Editing a nanobody against a Nocardia phosphopantetheine-binding protein

The target was a phosphopantetheine-binding protein from Nocardia, possibly just one domain of it.

Target sequence: MSTDDPRDELAEAVIAVWADLLDRPAVDMSDDFFRAGGNSLLAARLIQQLQAAFDIRLKLIDFFDEPTPLALCELVRSALERQLDAMSDDELMALLEQETW

Starting nanobody, numbered sequentially along the chain: QVQLVESGGGLVQPGGSLRLSCAASGFTSAVYTMGWFRQDPGKEREFVAALHNILGVTAYADSVKGRFTISRDNAKNTLYLQMNNPKPEDTAVYYCARKDKIVRGGILYELVYWGQGTQVTVSS

The two are predicted to dock like this:
């Protein structure tokens, strides 16, 4: 259950981008991107859009290894954790401060 | 229809406490930042505090650090500002704000929404 888990919100964001790209209203976390109508071009667009939405770096080849929403969420989460671990307190403050409003 | 509704404002004594609430409804973006701003008449809005929903990180203006705490109740889709030890200079209209990142048709949009504000008055 729960709307208090940041992982739930992460999954919702990933699913939203996936669903928009493939023009499908429902997404199962174990769906295969290529069986769902995806191709290599759409996979590159998916990765590009997630990089922009989360302000992270992802590798397309990691997605090809397990092209499911579940695995993609793990890739995004890992990228976010690396980014946070690399940021100074001043950089974290700047991310949230007025310059982005 | 997206909506941000602030509540909890009012009159408070210096050194007391007050908790502001911001109920969010109708939003569909899953990547966002929410925050509190305040404004005196005739001045620009001043940043108070913000929270990023995915990263879970918070930031505060220097003038409120150690006194104010921002938090969220995800189940209620509500943002809070706990104002401890308020000072007369904290008197202002407090606004809830939300900044969404939305991807539509392959384009990233950053959209900012504001509530209508709630007055906080710290007696002198």
């Amino acid at each position: 259950m729960s709307t208090d888990d940041p992982r739930d919100e992460l999954a919702e964001a990933v699913i939203a981008v996936w669903a928009d790209l493939l023009d499908r209203p429902a997404v199962d976390m174990s769906d295969d991107f290529f069986r769902a109508g995806g191709n290599s071009l759409l996979a590159a667009r998916l990765i590009q859009q997630l990089q922009a939405a989360f302000d992270i770096r992802l590798k397309l080849i990691d997605f090809f290894d397990e092209p499911t929403p579940l695995a993609l969420c793990e890739l995004v989460r890992s990228a976010l954790e690396r980014q946070l671990d690399a940021m100074s307190d001043d950089e974290l403050m700047a991310l949230l401060e007025q310059e982005t409003w | 229809q997206v909506q941000l509704v602030e509540s909890g404002g009012g009159l408070v004594q210096p050194g007391g406490s007050l908790r502001l609430s911001c109920a969010a409804s109708g939003f569909t973006s899953a990547v966002y930042t929410m925050g509190w701003f305040r404004q005196d008449p005739g001045k620009e809005r001043e940043f108070v505090a913000a929270l990023h929903n995915i990263l879970g990180v918070t930031a505060y203006a220097d003038s409120v650090k150690g006194r104010f705490t921002i938090s969220r109740d995800n189940a209620k889709n509500t943002l809070y500002l706990q104002m401890n030890n308020p000072k007369p200079e904290d008197t202002a209209v407090y606004y809830c704000a939300r900044k969404d990142k939305i991807v539509r048709g392959g384009i990233l949009y950053e959209l900012v929404y504001w509530g209508q504000g709630t007055q906080v008055t710290v007696s002198s």

Every structure and effect here came from comparing predicted interfaces, not from measurement.

1. The first trial paired K99R and K101R in the nanobody's CDR3, and computed binding went up. R99 kept the lysine's contact with target W101, added Q98 and hydrogen-bonded to the backbone of L95. K101 had only grazed the target, whereas R101 hydrogen-bonded to the backbone of its A52 and A53. Arginine's longer reach and extra donors probably suited these carbonyls. This design became the parent.

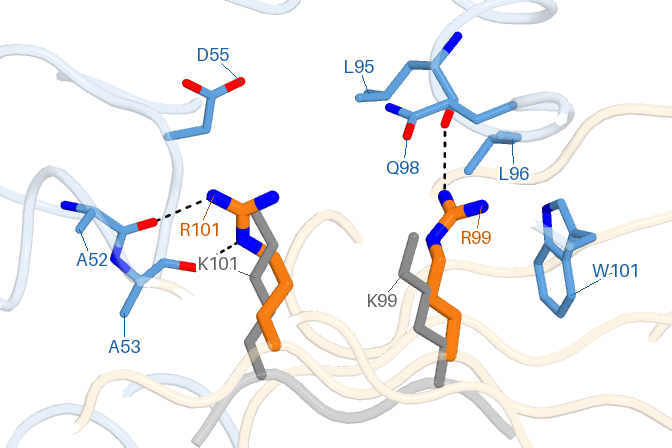
K99R and K101R near target A52, A53, L95 and W101, with old side chains in gray, new ones in orange and target residues in blue. In every panel, a dashed line is a polar contact in that particular model; some don't hold up in repeat predictions, and the text doesn't count them.

2. N53W in CDR2 and R98M in CDR3 were predicted to weaken binding. N53 had rested against target E9, and R98 had brushed target W101. The variant could not be placed reliably, so neither the indole's bulk nor the lost charge could be singled out.

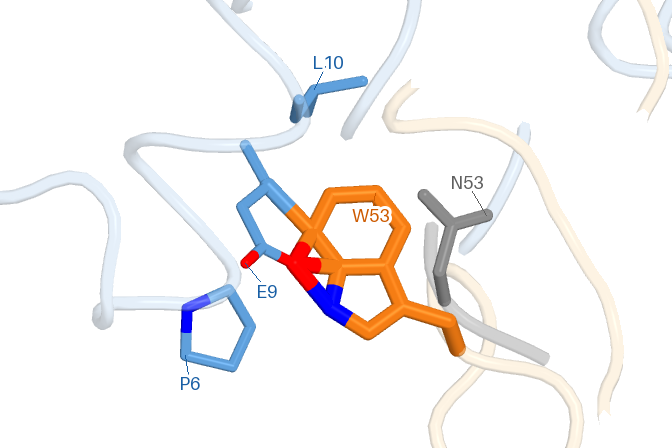
N53W beside target P6, E9 and L10.

3. With L55R in CDR2 and V103F in CDR3, the nanobody was less likely to bind, by the model. L55 had touched target L80 and L84, while V103 had met Q49, A52 and A53. The new pose was uncertain, but a charge among leucines and a ring in a valine's space were both plausible costs.

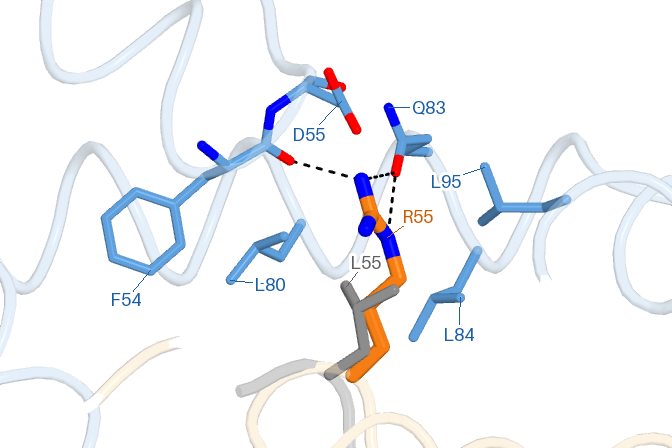
L55R near target F54, L80 and L84.

4. Computed binding fell sharply with L55F in CDR2 and R99L in CDR3. No dependable pose emerged. Leucine could not supply R99's hydrogen bond to the backbone of target L95, and phenylalanine may have fitted poorly against target L80 and L84.

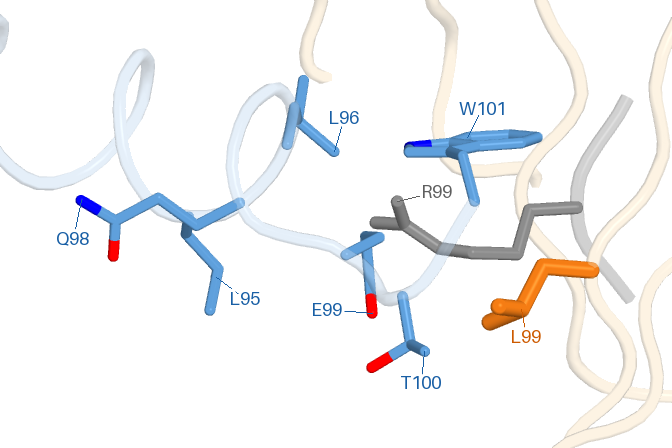
R99L near target L95, Q98 and W101.

5. The modelled interface deteriorated with I54V in CDR2 and V112I in CDR3. I54 had nestled against target E9, L10 and F54, and V112 against target W101. Each edit changed only a methyl group, which hinted at a close fit, though the variant's placement was too doubtful to confirm that. The parent stayed.

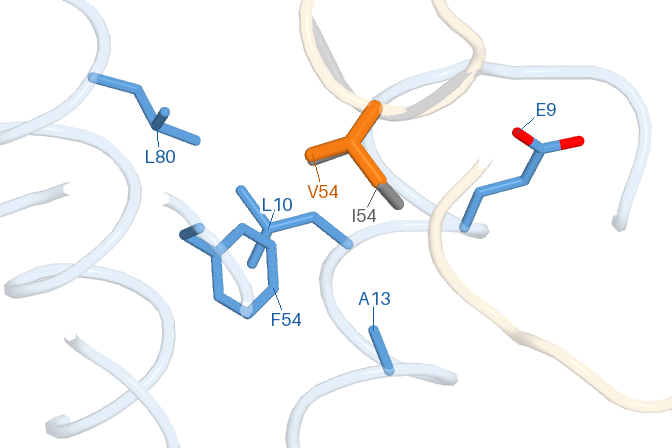
I54V beside target E9, L10 and F54.

6. Y32F and M34T, both in CDR1, were predicted to strengthen binding greatly. Removing the tyrosine's hydroxyl cost a hydrogen bond to target E9, while T34, like the methionine, hardly reached target W101. Nearby, the nanobody's S29 met target E12 and its N74 made a backbone hydrogen bond with target R7. The edited residues' contacts did not explain the gain, which may have come from how the loop sat. Both edits were carried forward.

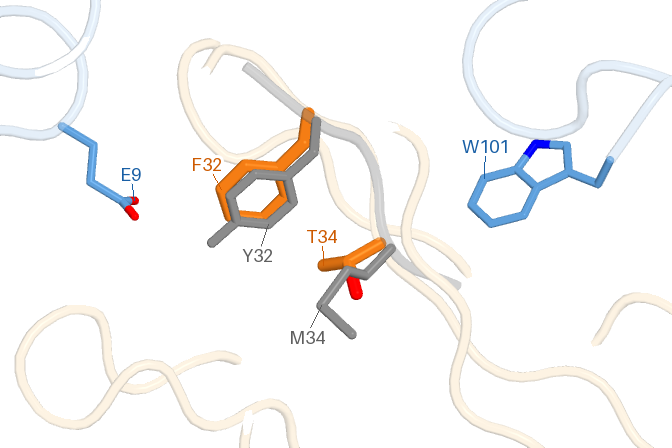
Y32F and M34T with target E9 and W101.

7. After N53K and I54L in CDR2, the design was far less likely to bind, by the model. K53 formed a salt bridge with target E9, but the framework's R72 lost its own bridge to that glutamate. L54 kept target L10 and F54 while letting go of E9. The lysine seemed to have displaced an existing charge pair rather than added one.

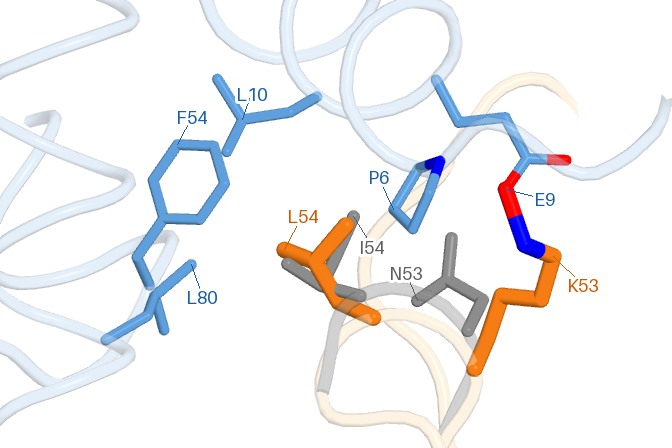
I54L and N53K near target E9, L10 and F54.

8. I54F and T58L in CDR2 left computed binding about the same. The new ring stayed against target L10 and F54 and traded E9 for L80, so this hydrophobic patch apparently had room for it. L58, like the threonine, only skimmed target L96. The parent was retained.

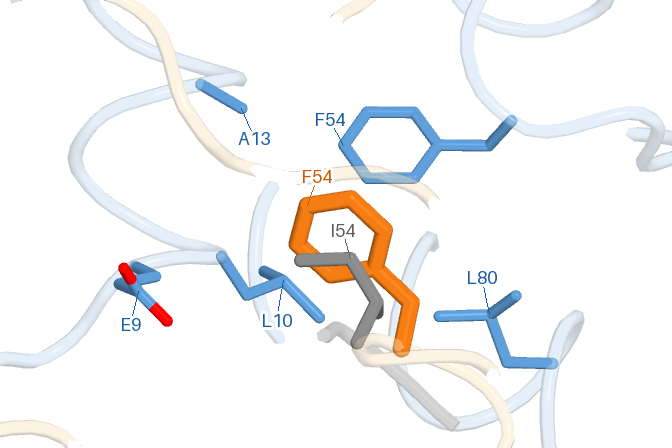
I54F among target E9, L10, F54 and L80.

9. Computed binding went down with R104D and L108I in CDR3. R104 had lain within marginal reach of target D20, whereas D104 made no consistent contact. I108 touched target A52 just as the leucine had. Putting a negative charge near an aspartate was the likelier problem, although the edits were not tested apart.

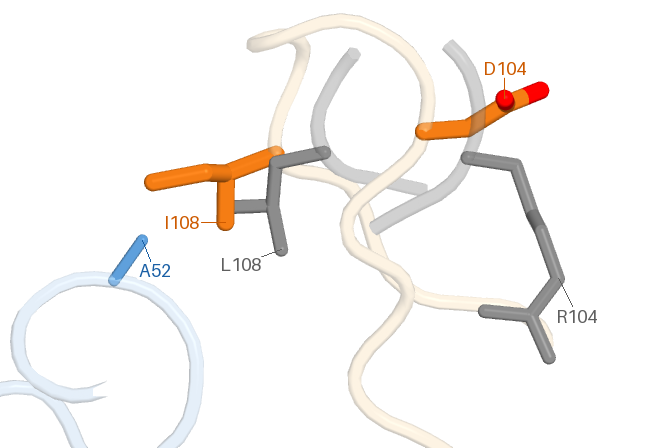
L108I and R104D with target A52, the old binder overlaid on the new pose.

10. The modelled interface deteriorated markedly with G106L and L108Y in CDR3. G106 had passed close to target D20 and Q49, and its replacement met Q48 instead. Y108 kept little of the leucine's contact with target A52. Larger side chains may have stopped this loop from lying close to the target.

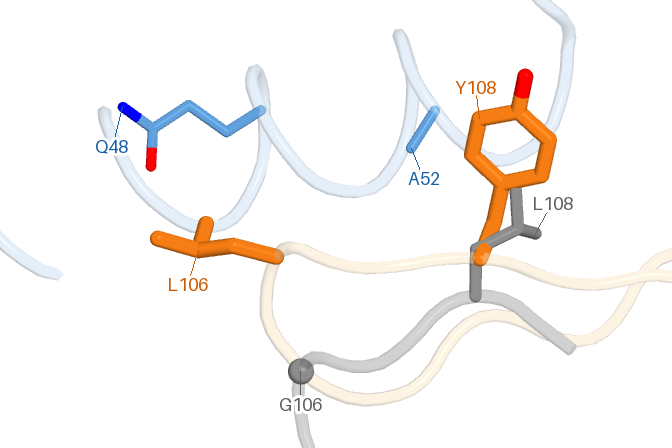
G106L and L108Y near target Q48 and A52, the old binder overlaid on the new pose.

11. T34V in CDR1 and V103A in CDR3 were predicted to weaken binding severely. T34 had scarcely touched target W101, but V103 had sat against target Q49 and A53, which alanine would struggle to cover. With no trustworthy pose, the valine's missing hydroxyl at 34 remained a possible cause too.

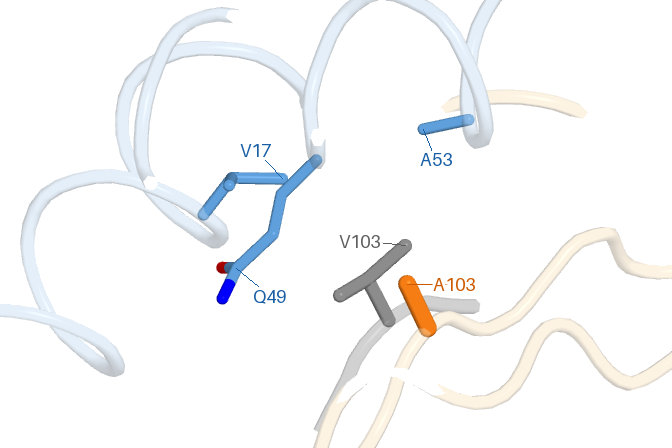
V103A near target V17, Q49 and A53, the variant overlaid on the earlier design's pose.

12. V57F in CDR2 and R101P in CDR3 sent computed binding steeply down. F57 kept the valine's contacts with target L84, L92 and L96 and added L95. Proline, which has no hydrogen-bond donor, lost R101's bonds to the backbone of target A52 and A53, and the pose shifted. The extra hydrophobic contact apparently could not compensate.

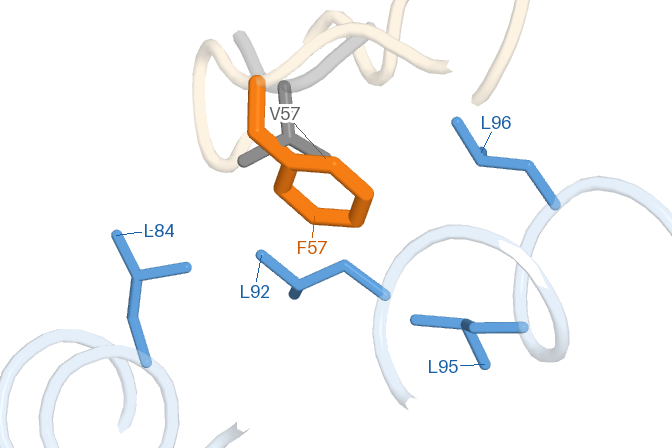
V57F among target L84, L92, L95 and L96.

13. A50E and L55F in CDR2 made binding much less likely, by the model, and the parent again stayed. A50 had been at the edge of target L96, an unpromising neighbor for a carboxylate, and L55 had leaned on target L80. The complex was too uncertain to show which edit mattered.

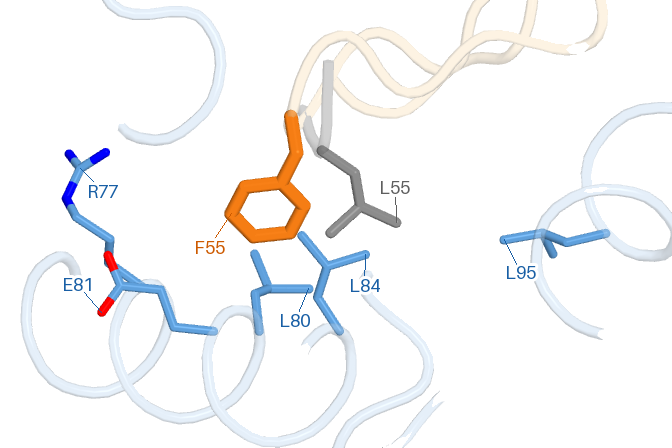
L55F near target L80, L84 and L95, the variant overlaid on the earlier design's pose.

14. The modelled interface improved with S29A in CDR1 and E110I in CDR3. A29 touched target E12 as the serine had, and position 110 had no lasting target contact before or after. However, the nanobody's R99 gained a salt bridge with target E99 and recovered its hydrogen bond to the L95 backbone. Removing a nearby acid may have freed that arginine. This design became the parent.

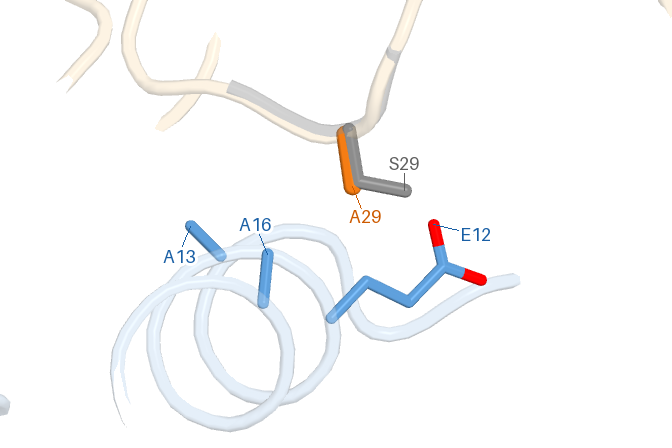
S29A beside target E12, A13 and A16.

15. V57Y in CDR2 and A97I at the base of CDR3 were predicted to weaken binding. Y57 hydrogen-bonded to target D85 and kept L84, but left L92 and L96. I97 met target L96 instead of W101, and the nanobody shifted, losing T33's contact with that tryptophan. The added bulk seemed to have pushed the surfaces out of register.

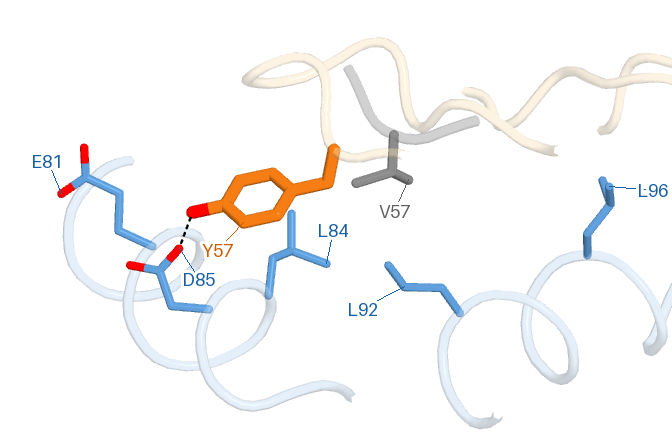
V57Y near target L84, D85, L92 and L96.

16. With H52V and N53H in CDR2, computed binding dropped a long way. H53 hydrogen-bonded to target E9, and V52 brushed target L96 much as the histidine had. But the nanobody's T33, V57 and A59 all lost contact with L96, which probably outweighed the new bond.

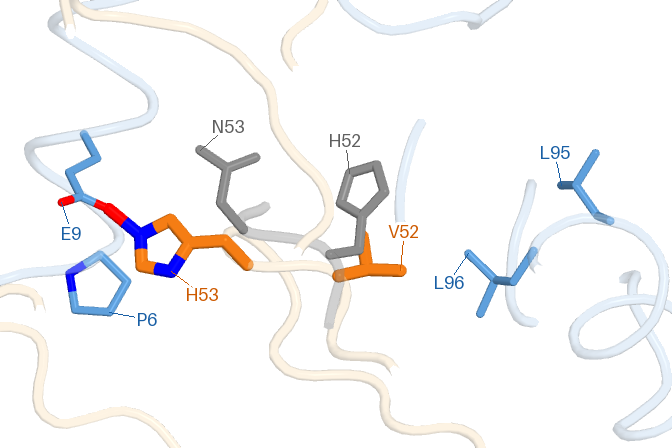
N53H and H52V near target E9, L95 and L96.

The best design came from trial 14 and carried S29A, Y32F, M34T, K99R, K101R and E110I. Its interface was modelled with confidence, and it was predicted to bind far better than the starting nanobody.

Final sequence: QVQLVESGGGLVQPGGSLRLSCAASGFTAAVFTTGWFRQDPGKEREFVAALHNILGVTAYADSVKGRFTISRDNAKNTLYLQMNNPKPEDTAVYYCARRDRIVRGGILYILVYWGQGTQVTVSS

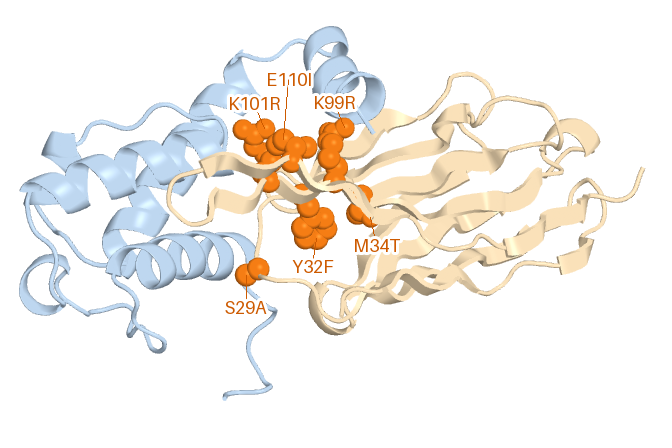
The final complex, with the target in pale blue, the binder in pale orange and side chains that differ from the start as orange spheres.

For this target, the predictions favor a hydrophobic core of contacts with arginines around it. The nanobody's T33, F37, A97, V112 and W114 surround target W101, while compact V57 and A59 cover the patch around target L96. I54 and L55 meet target L10, F54 and L80, and V103 and L108 lie against target Q49, A52 and A53. The favored arginines are R72 for target E9, R104 for D20, R99 for E99 and the L95 backbone, and R101 for the backbone of A52 and A53. The pair F32 and T34 is also favored, despite little direct contact.

The predictions argue against acids at nanobody positions 50 and 104, rings at 55, 57, 103 and 108, a bulky replacement for G106, and giving up N53 for a stronger contact with target E9. Since every edit was tested in a pair, these preferences are inferences. Across the trials, a new hydrogen bond or salt bridge did not pay when established contacts were lost with it.